The target is a response regulator from Gammaproteobacteria, possibly a single domain of the full protein. The site is a surface where a helix lies beside a strand and their connecting loop, and the binder is a nanobody.

Target sequence: MESQKRILAIDDEEGVRNAFILALEDTDYTVETVSTGEEGLEKAAANTPDLVFLDLHMPGIGGIETLYRLQKDWPQVPVYIVTAFHERYFKELEQAVADGLSFELIRKPAEAELICAVVRGTLETVARDDTP

Starting nanobody sequence: QVQLQESGGGLVQAGGSLRLSCAASGRTSSLYRMGWFRQAPGKEREFVAAVYVYVGFPYYADSVKGRFTISRDNAKNTVFLQMNSLKPEDTAVYYCAGAVSRNGTLTRENAAYWGKGTQVTVSS

Predicted structure:
């Protein structure tokens, strides 16, 4: 019967990680949260997610480098960038577009209804999109 | 259905400026990308600039970076292209385009809706 879809949320703020868990708690999705880009890449390598929520403003390699590595190794996995500082990152994001990366942007805070809508809209129509 | 209507084209001297507008009507909530392509005689339609509609993130073709600015008026479902420092090689028919896909950038292939185009002519 069915493989559960896997959602990975990468954000250094515990309250944000908890918000993703709570927003999706009544769904059949498997939700995993991590606090760094490095940990997120390790989780993705161990078990590829079906969707990634990614914060940009994090210590360590940060969100931009994490985005590049996600798109290099798993280019078919949708990435939704969720950040309060997205305008601050516009030059880096424009370079990512020029380099061929694909992503979507959501402003923080992302309400639970929006999180659910994004996840369902992305994952529940995947079987329909066999053709480009 | 979505309808796109361009305006603001015309004749301008090299070094001059023009501002194009694209008004969207109909089921505009389905648009995740809006932007501009252009086509010079004998050439293929090429990407110029686009925005992520809901957050306003803009991106540009290399040939227009620093000279063109795309912006958006959420209240009126209108996208603008401010074209500064115009060159004769910017002469083309400019087309507004919209895509309903959430993933990826606006491309000629994924655009679901197109305007009729507006002529921009840059004289030396």
């Amino acid at each position: 019967m069915e493989s559960q879809k896997r959602i990975l949320a990468i954000d250094d703020e515990e309250g944000v990680r908890n918000a993703f868990i709570l927003a999706l708690e009544d769904t059949d999705y498997t939700v995993e949260t991590v606090s760094t880009g490095e940990e997120g890449l390790e989780k993705a390598a161990a078990n590829t997610p079906d969707l990634v929520f990614l914060d940009l403003h994090m210590p360590g390699i940060g969100g931009i480098e994490t985005l590049y590595r996600l798109q290099k190794d798993w280019p078919q996995v949708p990435v939704y960038i969720v950040t309060a500082f997205h305008e601050r990152y516009f030059k880096e994001l424009e370079q990512a577009v020029a380099d061929g990366l694909s992503f979507e942007l959501i402003r923080k805070p992302a309400e639970a209804e929006l999180i659910c809508a994004v996840v369902r809209g992305t994952l529940e129509t995947v079987a329909r999109d066999d053709t480009p | 259905q979505v309808q796109l209507q361009e305006s603001g084209g015309g004749l301008v001297q090299a070094g001059g400026s023009l501002r194009l507008s694209c008004a969207a009507s109909g089921r505009t909530s389905s648009l995740y990308r809006m932007g501009w392509f252009r086509q010079a005689p004998g050439k293929e339609r090429e990407f110029v600039a686009a925005v992520y509609v809901y957050v306003g993130f803009p991106y540009y073709a290399d040939s227009v970076k620093g000279r063109f600015t795309i912006s958006r008026d959420n209240a009126k479902n209108t996208v603008f292209l401010q074209m500064n420092s115009l060159k004769p090689e910017d002469t083309a028919v400019y087309y507004c385009a919209g895509a309903v896909s959430r993933n990826g950038t606006l491309t000629r292939e994924n655009a679901a809706y197109w305007g009729k185009g507006t002529q921009v002519t840059v004289s030396s």

Residues are numbered sequentially along each chain, not by an antibody scheme. All structures and outcomes described here are predictions from a structural model, unverified by experiment.

In the starting complex, CDR2 supplies most of the packing, against the target's Phe90, Leu93, Glu94, Val97 and Phe103 to Leu105. Arg33 of CDR1 forms a salt bridge with target Glu104, and CDR3 reaches target Val97 and Ser102. Each design is made from the best design so far and compared with it. Mutated residues always belong to the binder, and the residues they contact to the target.

The first design combines Tyr54Leu, Val55Ile, Arg102Asn and Gly104Pro. Tyr54 has no steady contact, Val55 rests on Leu105, Arg102 grazes Tyr80, Glu104 and Val118, and the backbone of Gly104 hydrogen-bonds to Ser102. This binder is predicted to be a much weaker hit than the start, with no reliable binding mode. Proline restricts the backbone and lacks an amide hydrogen, but any of the mutations could be responsible.

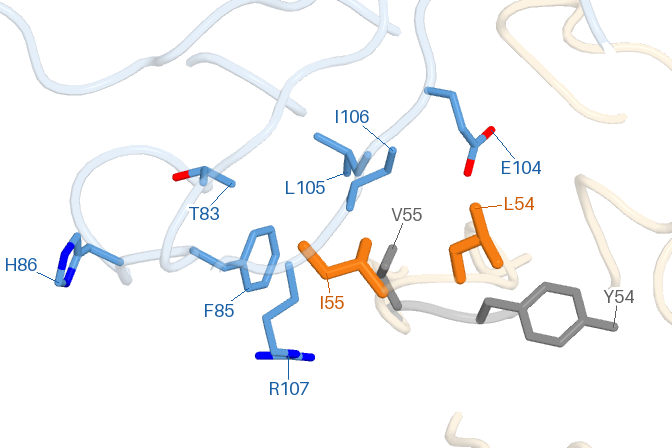
Val55Ile and Tyr54Leu near target Phe85, Leu105 and Ile106, with old side chains gray, new ones orange and target residues blue. Only one of the repeated predictions is pictured each time, with dashes for its possible hydrogen bonds; the description keeps to bonds found in a majority of the models.

The next design pairs Phe57Trp with Gly104Ser. Phe57 sits among Phe90, Leu93, Glu94, Val97, Phe103 and Leu105, while Gly104 bonds to Ser102. If these mutations were made, binding would probably be severely compromised. The model cannot place the binder with confidence, and both mutations add bulk at existing contacts.

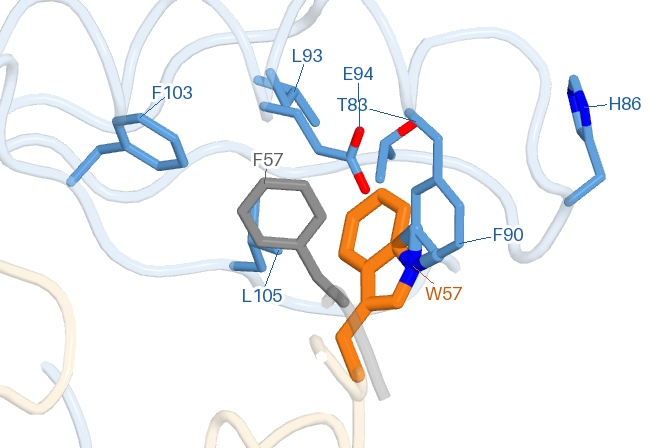
Phe57Trp beside target Phe90, Leu93, Glu94 and Leu105.

Arg102Phe, Gly104Ser, Thr105Arg and Arg108Pro together remodel CDR3. Besides the contacts of Arg102 and Gly104, Thr105 lies against Val97, and Arg108 has no lasting partner. Once these are introduced, the predicted interaction weakens sharply. No dependable complex emerges, so contacts cannot explain the loss.

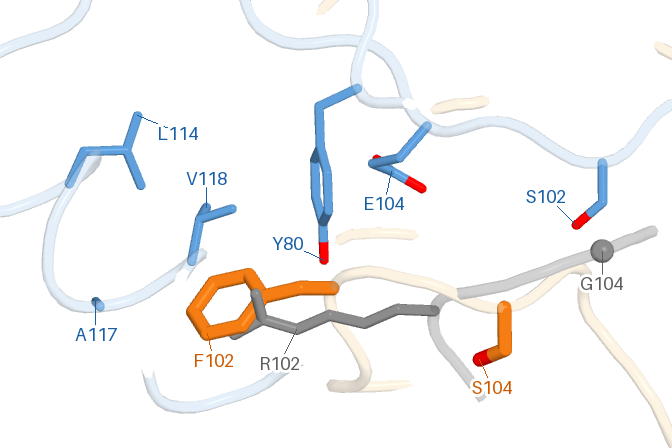
Arg102Phe and Gly104Ser near target Tyr80, Ser102 and Glu104.

Phe57Trp is then made alone, at the ring lying between the target's helix and strand. The binder is predicted to be a far weaker hit, again without a settled orientation. The larger indole may not fit as the starting binder is docked.

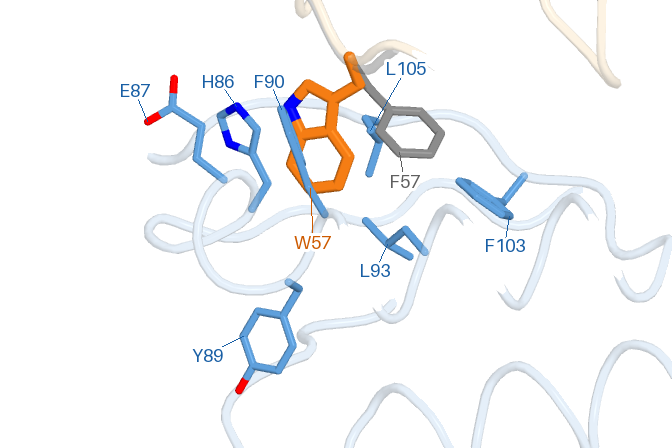
Phe57Trp, laid onto the earlier design's pose, near target Phe90, Leu93, Phe103 and Leu105.

Another design combines Tyr52Phe with Arg102Phe, Gly104Ser and Thr105Arg. Tyr52 lies along Phe103, Glu104 and Leu105 and hydrogen-bonds to the Phe103 backbone; the CDR3 residues have their starting contacts. With these mutations, binding would probably improve, and all are carried forward.

The binder shifts on the target. Phe52 loses the hydrogen bond but reaches Val97, and the binder's Arg33 now bonds to the Phe103 backbone. Phe102 settles against Pro78, Tyr80, Phe103 and Glu104. Ser104 hydrogen-bonds to the Leu101 backbone and touches Phe103, while Arg105 meets Val97 and Gly100. In CDR2, Val55 and Phe57 gain target Phe85, although Phe57 leaves Val97 and Phe103, and Pro58 leaves Phe90. The same CDR3 mutations fared badly alongside Arg108Pro, so either that proline was harmful or they need Phe52.

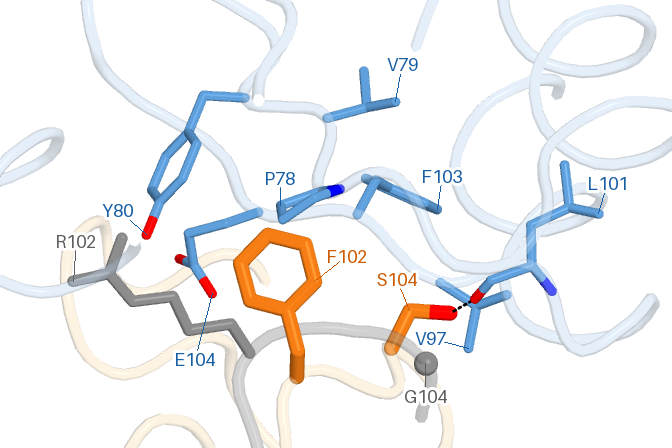
Arg102Phe and Gly104Ser, with the old binder laid onto the new pose, near target Pro78, Tyr80, Leu101 and Phe103.

Tyr54Ser changes a CDR2 residue that only brushes Glu104 and Leu105. Once it is introduced, the modelled interaction strengthens, and the mutation is kept. Ser54 hydrogen-bonds to the Leu105 backbone. A short hydroxyl side chain can apparently meet the strand where the long tyrosine could not.

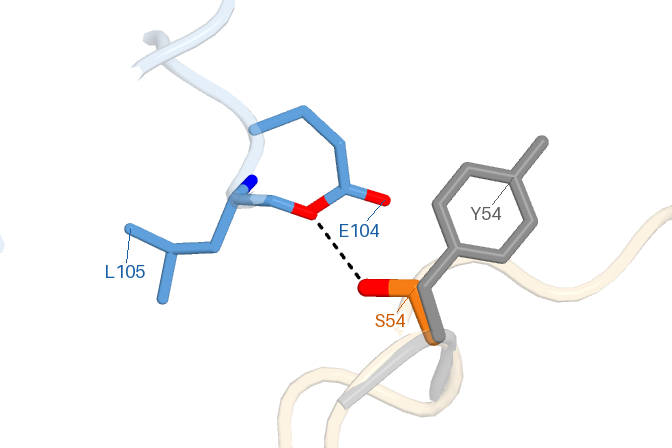
Tyr54Ser beside target Glu104 and Leu105.

Tyr32Phe, Phe52Tyr, Phe102Gly and Arg105Ser come next. Tyr32, in CDR1, skims Tyr80 and Glu104; Phe52 and Arg105 both touch Val97; and Phe102 covers the patch around Pro78 and Tyr80. This binder is predicted to be a much weaker hit than the best design so far. It shifts position, with Phe32 against Tyr80, Glu104, Ile106 and Val118, and Tyr52 bonded to the Phe103 backbone again. Gly102 offers only a backbone bond to Glu104, Ser105 scarcely reaches the target, and Ser54 trades Leu105 for Arg107. The new contacts probably cannot make up for the lost CDR3 packing.

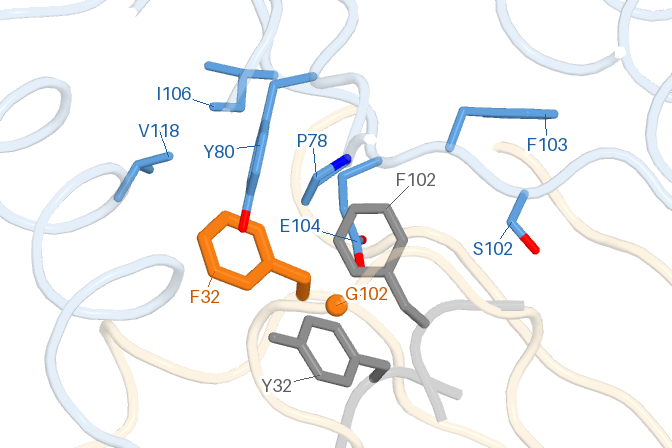
Phe102Gly and Tyr32Phe near target Pro78, Tyr80, Glu104 and Ile106.

Arg33Pro, Tyr59Phe, Phe102Glu and Ser104Tyr form the following design. Arg33 binds Glu104 and the Phe103 backbone, Tyr59 touches Val97, Phe102 lies on Pro78 and Tyr80, and Ser104 bonds to Leu101. If these were made, binding would probably suffer greatly. No credible complex is found. Removing a salt bridge while placing a carboxylate near target Glu104 is one plausible cause.

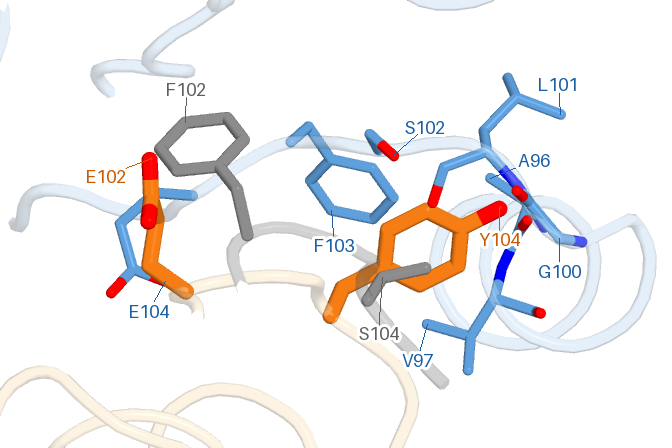
Phe102Glu and Ser104Tyr, laid onto the earlier design's pose, near target Leu101, Phe103 and Glu104.

Ser54Arg and Phe102Ile replace the serine bonded to Leu105 and the ring spanning Pro78, Tyr80 and Ser102 to Glu104. Once they are introduced, the predicted interaction weakens. Arg54 makes only glancing contacts, and Ile102 retains just Pro78. Both losses may matter, and a branched side chain seems to cover this patch less well than a flat ring.

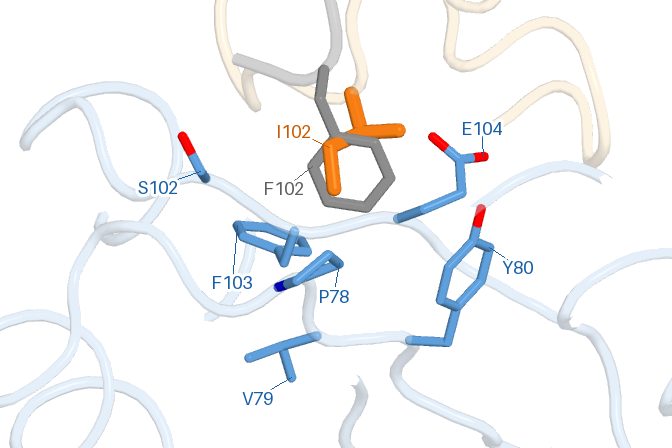
Phe102Ile near target Pro78, Tyr80, Phe103 and Glu104.

The next combination is Phe52Glu, Phe57Met, Asn103Ser and Arg105Trp. Phe52 and Phe57 flank Leu105, Asn103 lightly touches Gly100 and Ser102, and Arg105 rests on Val97. The binder is predicted to be a far weaker hit, and its placement is uncertain. Glu52 would bring negative charge to a largely nonpolar surface beside target Glu104, though its effect is not isolated.

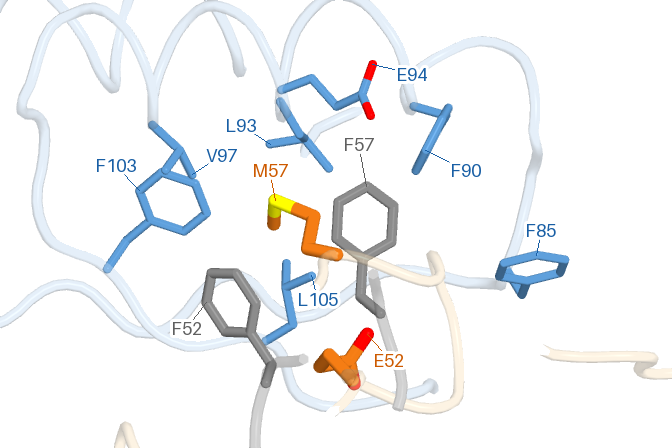
Phe57Met and Phe52Glu near target Phe90, Val97, Phe103 and Leu105.

Phe57Leu is paired with Asn103Arg. Phe57 now contacts Phe85, Phe90, Leu93, Glu94 and Leu105, whereas Asn103 is peripheral. With this pair, binding would probably be badly compromised. Leu57 no longer reaches Phe85, and Arg103 merely grazes Pro75 and Ser102. The binder's Arg105 gains a bond to the Val97 backbone, but Val55 loses its bond to Arg107 and Ser104 its contact with Phe103, suggesting a looser fit.

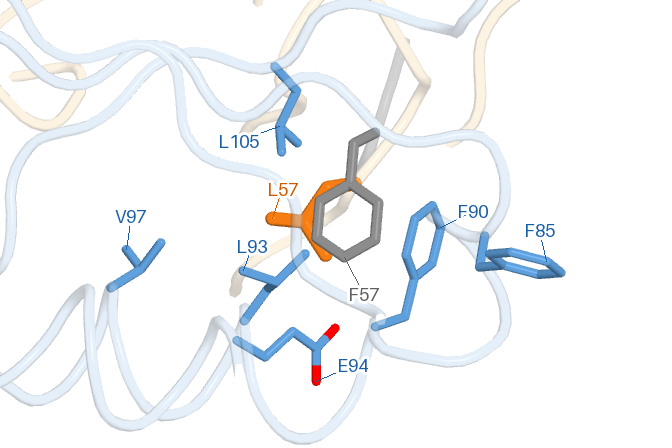
Phe57Leu among target Phe85, Phe90, Leu93 and Leu105.

Phe57Met and Arg105Ser alter that same ring and the arginine lying on Val97. Once they are introduced, the computed interaction weakens markedly. Met57 misses Phe85 and Glu94, and Ser105 hardly meets Val97. The binder's Tyr59, Tyr60 and Lys65 all gain contacts with target Glu94, but these apparently do not compensate for the lost packing.

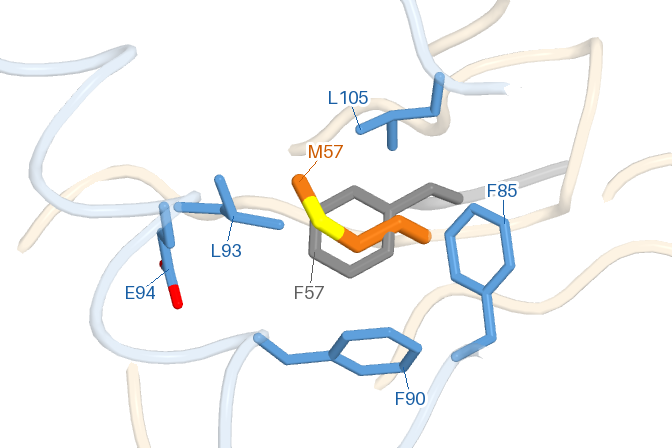
Phe57Met among target Phe85, Phe90, Leu93 and Glu94.

Ser54Tyr, Phe102Arg, Asn103Ser and Arg105Tyr change the residues meeting, respectively, the Leu105 backbone, the Tyr80 patch, Gly100 and Val97. This binder is predicted to be a much weaker hit, with no trustworthy docking. Undoing Tyr54Ser probably contributes, but the other effects cannot be separated.

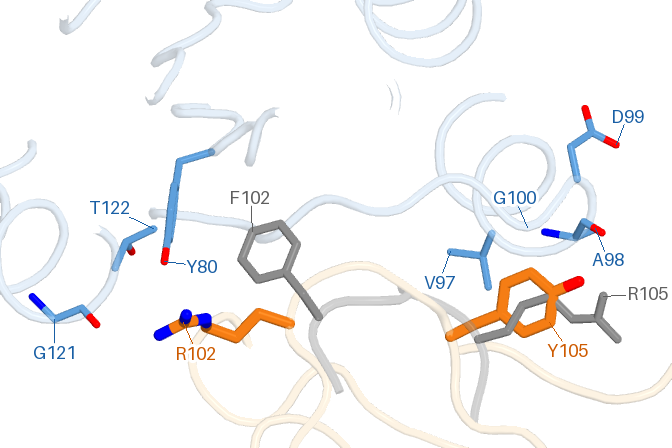
Phe102Arg and Arg105Tyr, laid onto the earlier design's pose, near target Tyr80, Val97 and Gly100.

Phe57Leu is now made alone, replacing the ring that spans Phe85, the helix and Leu105. If it were made, binding would probably be greatly impaired. Leu57 keeps Phe90 and Leu105 but loses Phe85, Leu93 and Glu94. Hydrophobicity alone seems insufficient here, as the smaller side chain covers too little of the pocket.

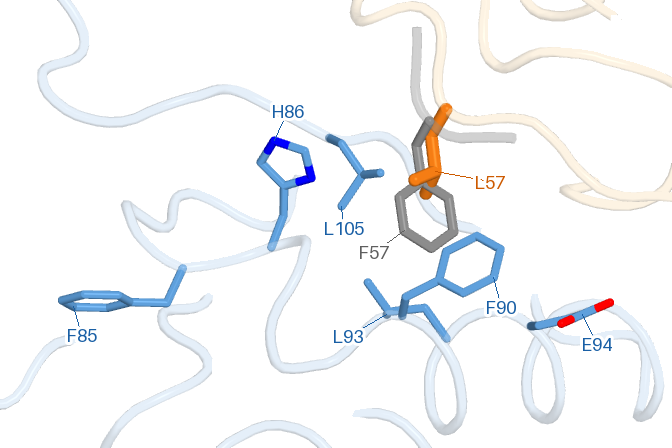
Phe57Leu near target Phe85, Phe90, Leu93 and Leu105.

Tyr32Arg is combined with Phe57Trp. Tyr32 has only slight contact with Tyr80 and Glu104, and Phe57 occupies the pocket lined by Phe85 and Phe90. Once both are introduced, the predicted interaction strengthens, and they are carried forward. Arg32 joins Arg33 in pairing with Glu104, and Trp57 keeps all the partners of the phenylalanine. The framework's Lys65 gains a salt bridge to target Glu94, and Phe102 a backbone hydrogen bond to Phe103. Tryptophan was very unfavorable in the starting binder, so the shifted binding mode may have made room for it. Whether it helps or is merely tolerated beside Arg32 remains unresolved.

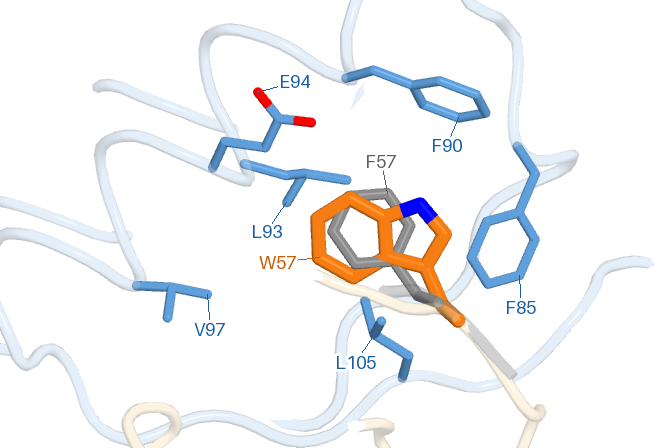
Phe57Trp among target Phe85, Phe90, Leu93, Glu94 and Leu105.

Phe102Tyr adds a hydroxyl to the ring that contacts Pro78, Val79, Tyr80 and Ser102 to Glu104. The binder is predicted to be a weaker hit than the best design so far. Tyr102 keeps its backbone bond to Phe103 but loses packing against Val79, Ser102 and Phe103, and Ser54 loses a hydrogen bond to Glu104. Accommodating the hydroxyl probably displaces the ring.

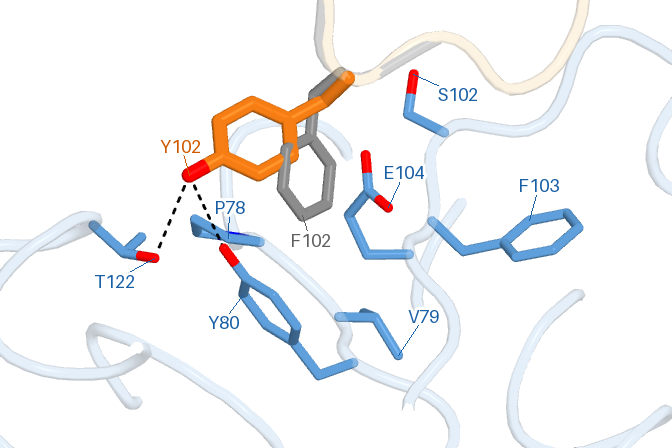
Phe102Tyr near target Pro78, Val79, Tyr80 and Phe103.

The best design overall carries Tyr32Arg, Tyr52Phe, Tyr54Ser, Phe57Trp, Arg102Phe, Gly104Ser and Thr105Arg. It is predicted to bind far better than the start, with a confidently modelled interface.

Final nanobody sequence: QVQLQESGGGLVQAGGSLRLSCAASGRTSSLRRMGWFRQAPGKEREFVAAVFVSVGWPYYADSVKGRFTISRDNAKNTVFLQMNSLKPEDTAVYYCAGAVSFNSRLTRENAAYWGKGTQVTVSS

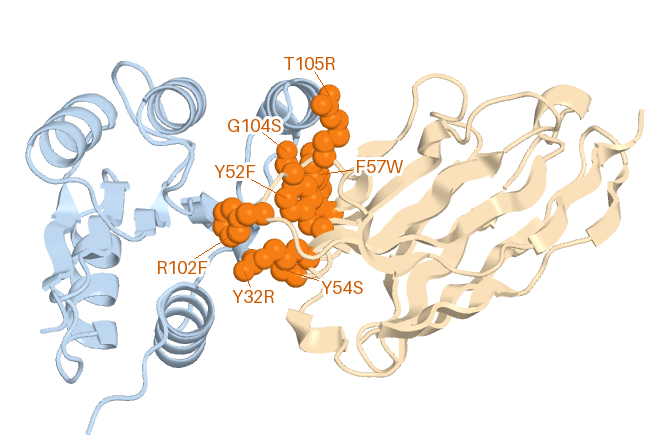
The final complex, with the target pale blue, the binder pale orange and side chains that differ from the start as orange spheres.

For this target, the predictions favor aromatic side chains on two patches. Binder position 57 needs a ring against target Phe85, Phe90, Leu93 and Leu105: phenylalanine or, in the shifted binding mode, tryptophan. Position 102 is best served by phenylalanine against target Pro78 to Tyr80 and Phe103. Between them, the binder's Phe52 covers target Val97 and the strand.

Around this core, the predictions favor arginines at binder positions 32 and 33 facing target Glu104, and serines at 54 and 104 bonding to the target backbone at Leu105 and Leu101. The long side chain of the binder's Arg105 reaches target Val97, though it was never tested alone. The clearest things to avoid are leucine at 57 and tyrosine at 54 or 102. Methionine at 57, non-aromatic residues at 102, and new prolines or acidic residues in the binding loops also look unfavorable, but only on the evidence of combined mutations.